# Reading a nanobody interface on a DUF1878 protein

The target is a DUF1878 family protein, possibly a single domain of it, and the binder is a nanobody.

Target sequence: MVNTLESLTEPLIRIRLELLYTELLECHPEYNQLSAETDQYFKTLRDALPDQLQHTVFLYEDAQFSLQSILERSIYIQGFKDALQLFSELQNSSI

Starting nanobody: QVQLVESGGGLVQAGDSLRLSCAASGRGFSRYSMGWFRQALGKEREFVAVILGRGGTTYYTDSVKGRFTISRDNAKNTVYLQMNSLKPEDTAVYYCARIGIFSGYRSIEPEAVDYWGQGTQVTVSS

Co-folded model of the target and the binder:
């Protein structure tokens, strides 16, 4: 049961990150524009590559999703830890 | 809450074509990778095809390459599987899948799936 806390927080972290991602898509026009441009640039490069490299392109793009997922979770967890530390410091003072 | 509803399955003969559709509810459809998995009687669920969210790159299991085409219509929140030159070994229940963007798994792994459809039966007779 050493991992019970991780088991409880993992679904919460996933839900929170999904909500933040959705907010970027819906409420941040500059993010949407850059995302669309990036997608188009990538499609142009991919379509210019020979058939022998198409599997490698898939592996690259799929790995980038996985790397981004790992990074985003790590950043979220660190921000959460930092907030808990700040909260703890505020409780130890007479604010 | 995301729901995935498959349609288009049925009974066909070898060499025929079918097109499966999967309507997705929920927001942000265009950014999610979508896939098709299948499960034949007595076998484990296996990867068939995936279309990645951002650039739309596709990938297929070896046994369907050149015969199956995955595509999506982001305006209709729908993913498709065009199945040509069907063979009896393609007989299975076909499941639509949404790949979780925060799973840490690779998109061809069932562990990456955050929502499954109920499945649609495809039967290919000789």
């Amino acid at each position: 049961m050493v991992n019970t806390l991780e088991s409880l927080t993992e679904p919460l972290i996933r839900i929170r990150l999904e909500l933040l991602y959705t907010e970027l898509l819906e409420c941040h026009p500059e993010y949407n524009q850059l995302s669309a441009e990036t997608d188009q640039y990538f499609k142009t490069l991919r379509d210019a590559l020979p058939d022998q490299l198409q599997h490698t392109v898939f592996l690259y793009e799929d790995a980038q999703f996985s790397l981004q997922s790992i990074l985003e979770r790590s950043i979220y967890i660190q921000g959460f830890k930092d907030a808990l530390q700040l909260f703890s410091e505020l409780q130890n003072s007479s604010i | 809450q995301v729901q995935l509803v498959e349609s288009g399955g049925g009974l066909v003969q070898a060499g025929d074509s079918l097109r499966l559709s999967c309507a997705a509810s929920g927001r942000g459809f265009s950014r999610y990778s979508m896939g098709w998995f299948r499960q034949a009687l007595g076998k484990e669920r296996e990867f068939v095809a995936v279309i990645l969210g951002r650039g739309g790159t596709t990938y297929y299991t070896d046994s369907v390459k050149g015969r199956f085409t995955i595509s999506r219509d982001n305006a209709k929140n729908t993913v498709y599987l065009q199945m040509n030159s069907l063979k009896p070994e393609d007989t299975a229940v076909y499941y639509c899948a949404r790949i979780g963007i925060f799973s840490g798994y690779r998109s061809i792994e069932p562990e990456a799936v955050d929502y499954w459809g109920q499945g649609t039966q495809v039967t290919v007779s000789s």

The site is helical. It mixes acidic target residues (Glu18, Asp39, Glu61, Asp62), basic ones (Arg46, Arg73) and hydrophobic or aromatic ones (Leu17, Tyr21, Phe58, Phe65).

Every structure and binding verdict here comes from computation, not measurement. Numbering is sequential along each chain, with no antibody scheme, and residues are the nanobody's unless marked as the target's. Each mutant is made from and compared with the incumbent, the best design so far.

## Across the three binding loops

Would ordering alanine in place of Gly28, asparagine in place of Thr57 and glycine in place of Phe102 give a better binder?

Result: No, an equivalent one is predicted, so the starting design remains the incumbent. Asn57 keeps a hydrogen bond to target Glu61 but loses the one to target Arg46. Gly102 gives up packing on target Leu17, Glu18 and Glu72. The pose shifts, and Ala28 and Arg27 now meet target Glu18, perhaps compensating.

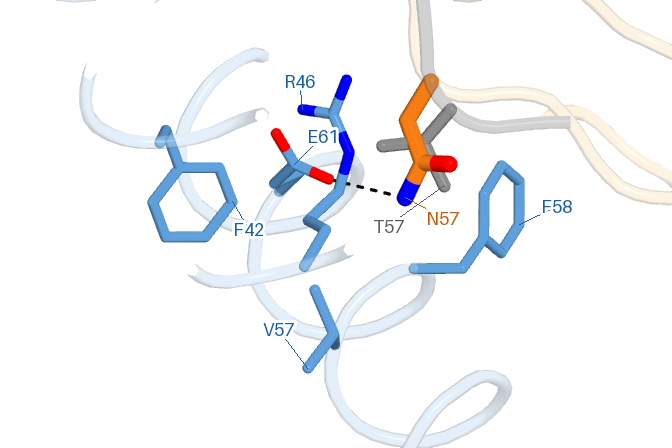
Asparagine (orange) in place of Thr57 (gray), with target residues including Arg46, Phe58 and Glu61 in blue. Throughout, dashed lines are the polar contacts of just the one model drawn; a bond that most other predictions lack is treated as absent in the text.

How do leucine in place of Tyr59 and isoleucine in place of Ser107 rate as changes?

Result: Most likely harmful, by prediction, and the incumbent stays. Leu59 keeps target Phe58 but loses target His55. Ser107 hydrogen-bonds to target Asp62 through both backbone and side chain, whereas isoleucine only rests against target Asp62 and Phe58. A hydrocarbon is probably a poor partner for that carboxylate.

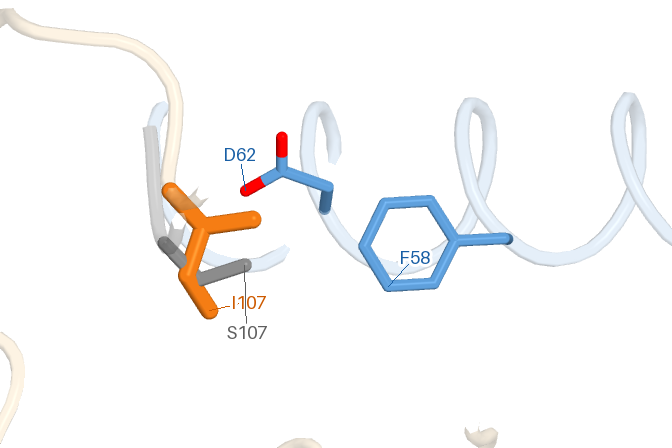
Isoleucine in place of Ser107, with target Phe58 and Asp62.

## CDR2 and its surroundings

Is the mutant with glycine in place of Leu52 and proline in place of Arg54 better than, worse than or the same as the incumbent?

Result: Far worse in the prediction, and it is dropped. In the incumbent, Leu52 nestles among target Phe58, Glu61, Asp62 and Phe65, while Arg54 forms a salt bridge with target Asp39. The mutant cannot be placed reliably, so lost packing and charge pairing are only an inferred cause.

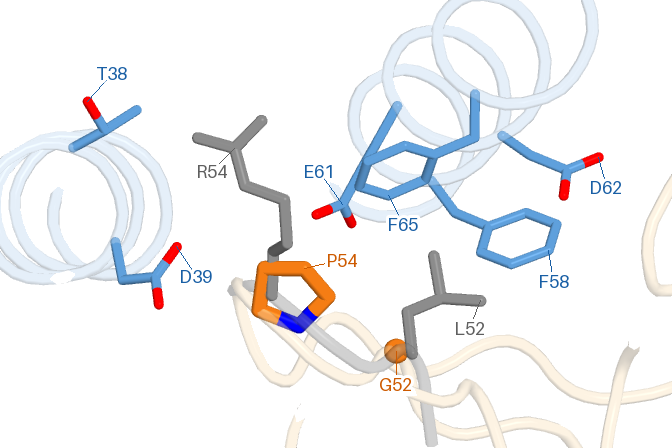
Glycine in place of Leu52 and proline in place of Arg54, with target Asp39, Phe58 and Phe65.

Do tyrosine in place of Arg54, aspartate in place of Gly56 and isoleucine in place of Tyr59 hurt binding?

Result: Yes, predicted binding suffers badly, and the incumbent stands. No trustworthy pose emerges. Removing Arg54's salt bridge while adding an acid near target Glu61 may spoil the charge match.

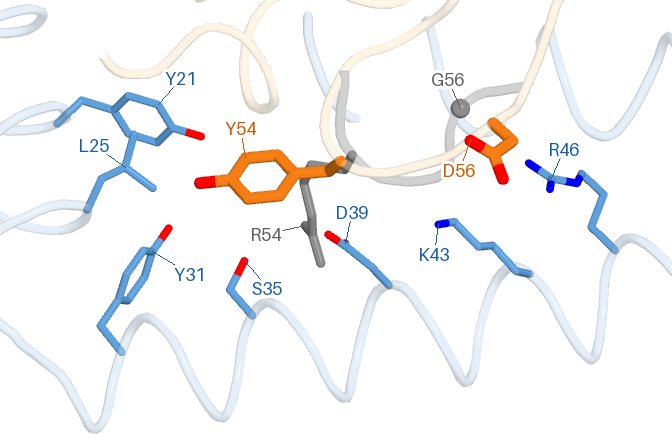
Tyrosine in place of Arg54 and aspartate in place of Gly56, laid onto the incumbent's pose, with target Asp39, Lys43 and Arg46.

Should you worry that phenylalanine in place of Tyr32 and tyrosine in place of Leu52 might wreck binding?

Result: Yes, binding is predicted to worsen greatly, and neither change is kept. Tyr32 only grazes target Glu18, whereas Leu52 is closely surrounded. A ring may not fit the leucine's space, but the mutant's placement is too uncertain to show this.

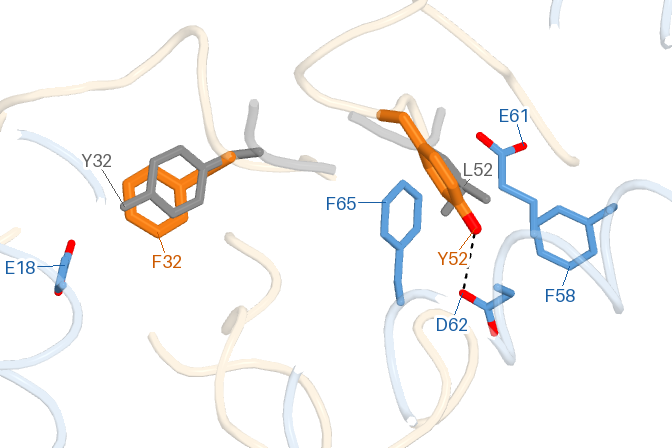
Phenylalanine in place of Tyr32 and tyrosine in place of Leu52, with target Glu18, Phe58 and Phe65.

Would leucine in place of Gly55 and threonine in place of Ser103 make a stronger or a weaker candidate?

Result: Neither; it seems equivalent in the model, so the incumbent stays. Leu55 keeps the backbone hydrogen bond to target Arg46 and adds packing on target Asp39 and Phe42. Thr103's backbone bonds to target Ser69 and Arg73. Losses elsewhere, including Arg31's bond to target Ser35, may offset these gains.

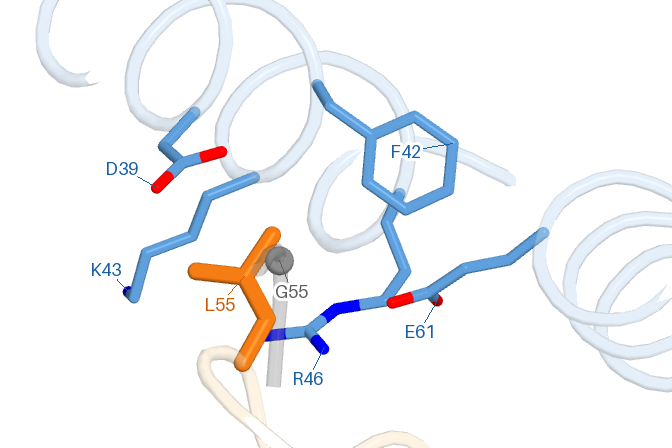
Leucine in place of Gly55, with target Asp39, Phe42 and Arg46.

Would ordering arginine in place of Thr57 and leucine in place of Thr58 give a better binder?

Result: No, a much worse one is predicted, and it is set aside. Thr57 hydrogen-bonds to target Arg46 and Glu61, while Thr58 hardly reaches the target. A long, positive side chain could crowd and repel target Arg46, though there is no dependable pose to check.

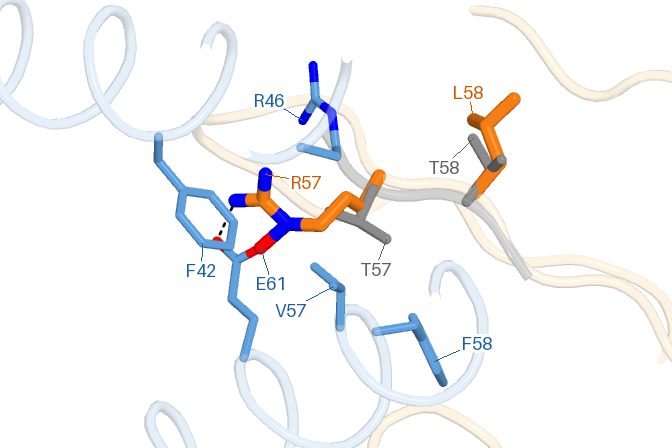
Arginine in place of Thr57 and leucine in place of Thr58, with target Arg46, Phe58 and Glu61.

## Around target Asp62

How do asparagine in place of Tyr59 and tyrosine in place of Ser107 rate?

Result: Most likely harmful to modelled binding, so both are dropped. Asn59 loses target His55, and Tyr107 trades the serine's hydrogen bonds to target Asp62 for packing. As in the Ile107 mutant, Tyr105 and Arg106 also lose hydrogen bonds. Bulk at 107 may disturb this stretch of CDR3, but both mutants also alter position 59.

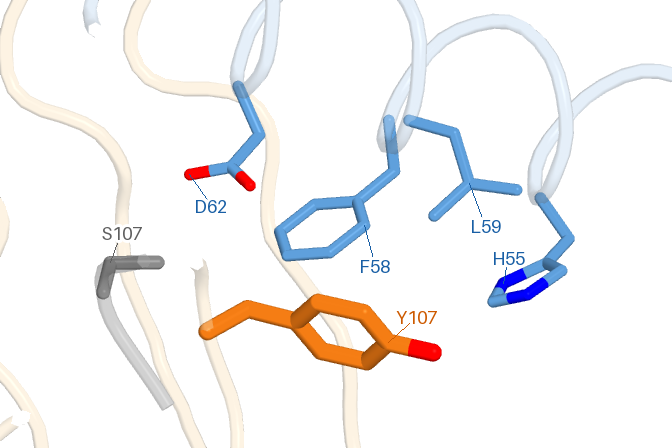
Tyrosine in place of Ser107, with target His55, Phe58 and Asp62.

Is the mutant with tyrosine in place of both Arg27 and Arg106 better, worse or the same?

Result: Worse, as computed, and the incumbent holds. Arg27's salt bridge to target Glu26 disappears, as do Arg106's salt bridge to target Asp62 and its bond to the backbone of target Leu59. Both tyrosines still touch the target, suggesting that packing does not replace these polar links.

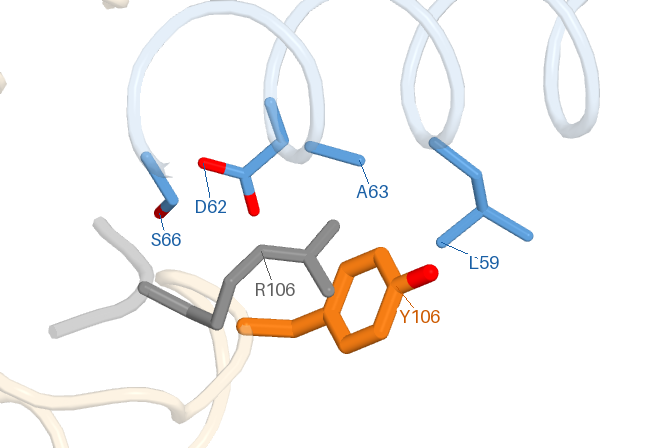
Tyrosine in place of Arg106, with target Leu59, Asp62 and Ala63.

Should you worry about histidine in place of Tyr32, phenylalanine in place of Leu52 and leucine in place of Arg54?

Result: Yes, predicted binding falls sharply, and nothing carries forward. The model finds no convincing pose. Plausibly the ring at 52 fits poorly, and Leu54 cannot form a salt bridge with target Asp39.

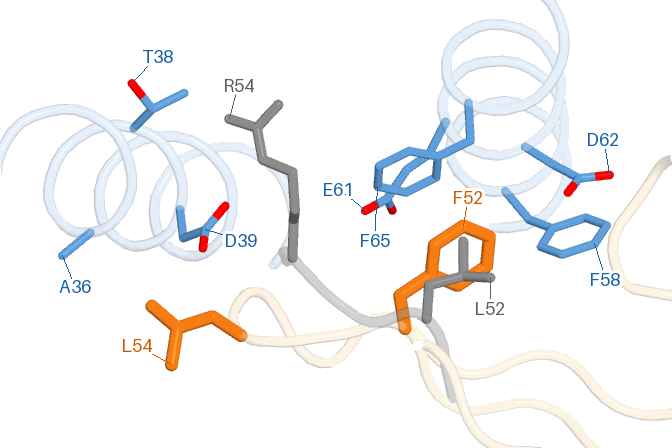
Phenylalanine in place of Leu52 and leucine in place of Arg54, with target Asp39, Asp62 and Phe65.

Do asparagine in place of Arg106 and proline in place of Ser107 hurt binding?

Result: Yes, computed binding suffers severely, and the incumbent stays. Both original residues grip target Asp62. Asparagine has no charge, and proline has neither a hydroxyl nor a backbone NH, so that grip probably fails, although the pose is unresolved.

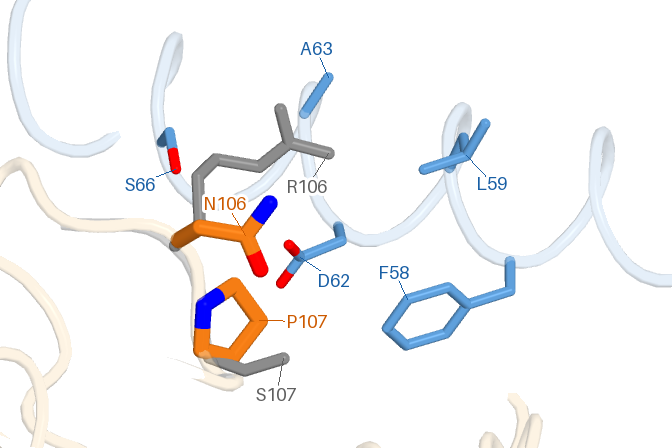
Asparagine in place of Arg106 and proline in place of Ser107, laid onto the incumbent's pose, with target Phe58 and Asp62.

## The flanks near target His55 and Glu18

Would leucine in place of Gly28 and aspartate in place of Tyr59 make a stronger or a weaker candidate?

Result: Stronger, the prediction suggests, and it becomes the incumbent. Gly28 only brushes target Leu25, whereas leucine lies against target Glu18 and Tyr21. Asp59 turns packing on target His55 into a hydrogen bond, a natural pairing of carboxylate and imidazole, and keeps target Phe58. Either change could account for the gain.

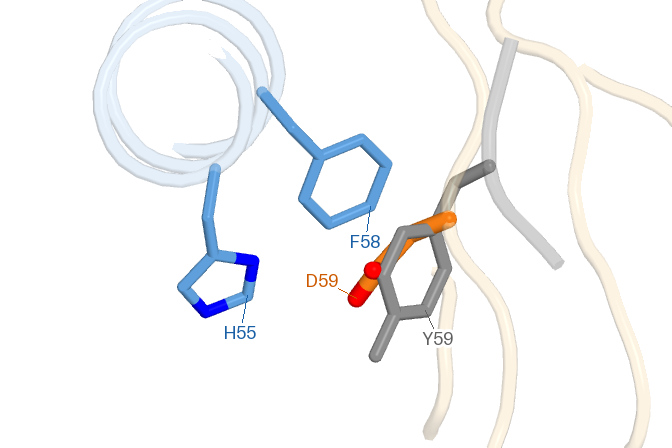
Aspartate in place of Tyr59, with target His55 and Phe58.

Would ordering threonine in place of Gly55, tyrosine in place of Asp59 and glycine in place of Phe102 give a better binder?

Result: Yes, a better one is predicted, and all three changes carry forward. Thr55 packs against target Asp39, Phe42 and Lys43, and its hydroxyl bonds to target Glu61, which the earlier leucine's side chain cannot do. Tyr59 returns to packing on target His55. Gly102 exchanges the ring's contacts, here target Arg14, Leu17 and Tyr21, for backbone bonds to target Ser69 and Arg73. No single change can be credited.

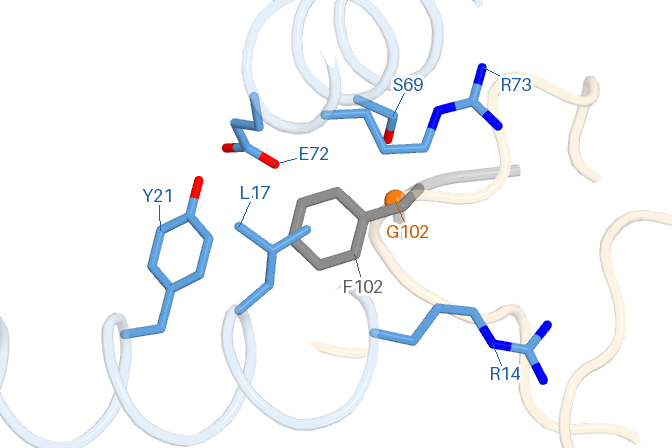
Glycine in place of Phe102, with target Leu17, Tyr21, Ser69 and Arg73.

How do serine in place of Tyr59, isoleucine in place of Arg98 and glycine in place of Ser103 rate?

Result: Most likely neutral, by prediction, so the incumbent stays. Ser59 loses target His55, and Ile98 loses the salt bridge to target Glu18. Gly103 gains a backbone bond to target Ser69 as Gly102 loses its own. The contacts do not explain why these losses cost so little.

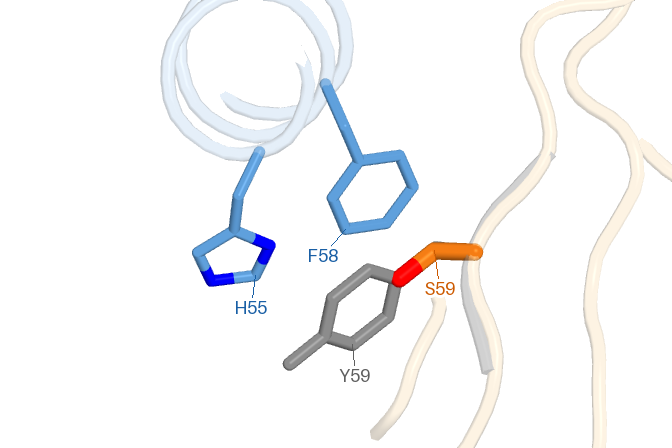
Serine in place of Tyr59, with target His55 and Phe58.

Is the mutant with aspartate in place of Tyr59 and leucine in place of Ile101 better, worse or the same?

Result: Better in the model, and it is the new incumbent. Asp59 restores the hydrogen bond to target His55. In CDR3, Leu101 keeps target Leu17 and trades target Tyr21 for target Glu18. Its different branching may suit that surface, but the two effects cannot be separated.

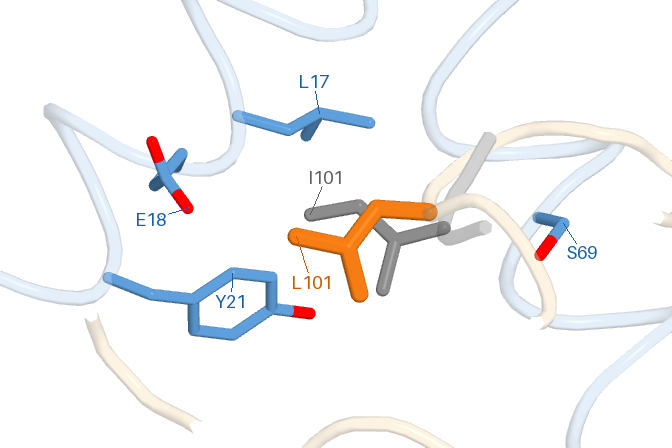
Leucine in place of Ile101, with target Leu17, Glu18 and Tyr21.

Do proline in place of Leu52, isoleucine in place of Leu101 and leucine in place of Gly102 hurt binding?

Result: Yes, predicted binding suffers greatly, and the incumbent stands. Of Leu52's partners, proline keeps only target Phe58. The pose shifts, Ile101 loses target Leu17, and Leu102 settles against target Leu17, Glu18 and Tyr21. Lost packing at 52 is a plausible cause, since earlier incumbents accommodate Ile101 and a large residue at 102.

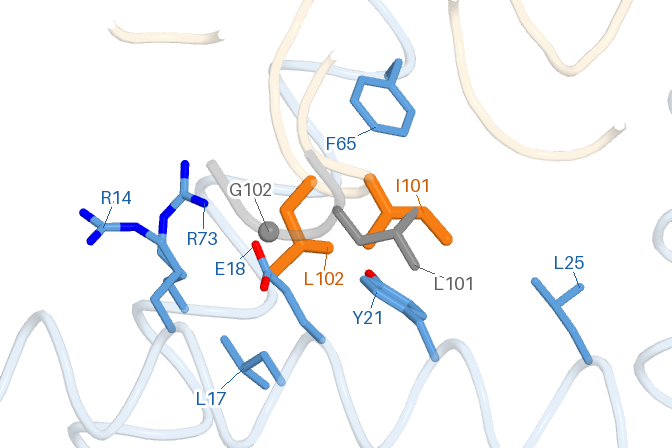
Isoleucine in place of Leu101 and leucine in place of Gly102, with the incumbent laid onto the new pose beside target Leu17, Glu18 and Tyr21.

## The whole interface

The best design carries Leu28, Thr55, Asp59, Leu101 and Gly102. It is predicted to bind far better than the start, with a confidently modelled interface.

Final nanobody: QVQLVESGGGLVQAGDSLRLSCAASGRLFSRYSMGWFRQALGKEREFVAVILGRTGTTDYTDSVKGRFTISRDNAKNTVYLQMNSLKPEDTAVYYCARIGLGSGYRSIEPEAVDYWGQGTQVTVSS

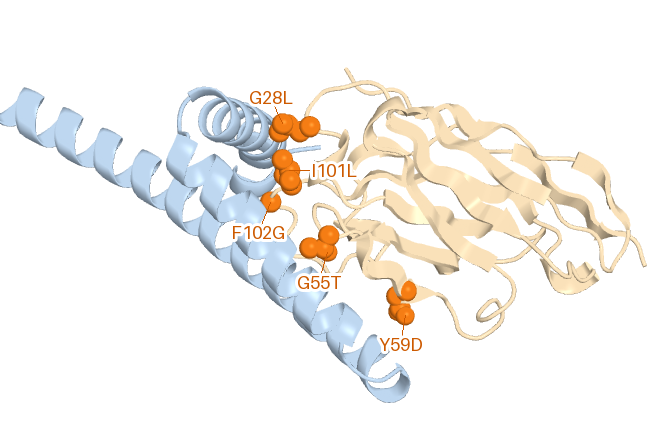
The final complex, with the target pale blue, the nanobody pale orange and side chains that differ from the start as orange spheres.

The predictions favor keeping a core in CDR2 and CDR3: aliphatic Leu52 against target Phe58 and Phe65, positive Arg54 at target Asp39, small polar Thr57 by target Arg46 and Glu61, and positive Arg106 with hydrogen-bonding Ser107 at target Asp62.

Around that core, they favor leucines at 28 and 101 near target Glu18, a threonine at 55 that both packs and hydrogen-bonds, and glycine at 102. Aspartate at 59 pairs with target His55, though tyrosine there also appears in an improved mutant.

They disfavor glycine, proline or aromatic rings at 52, loss of charge at 54 or 106, arginine at 57, and bulk or proline at 107. Every mutant combines changes, so each of these preferences is an inference.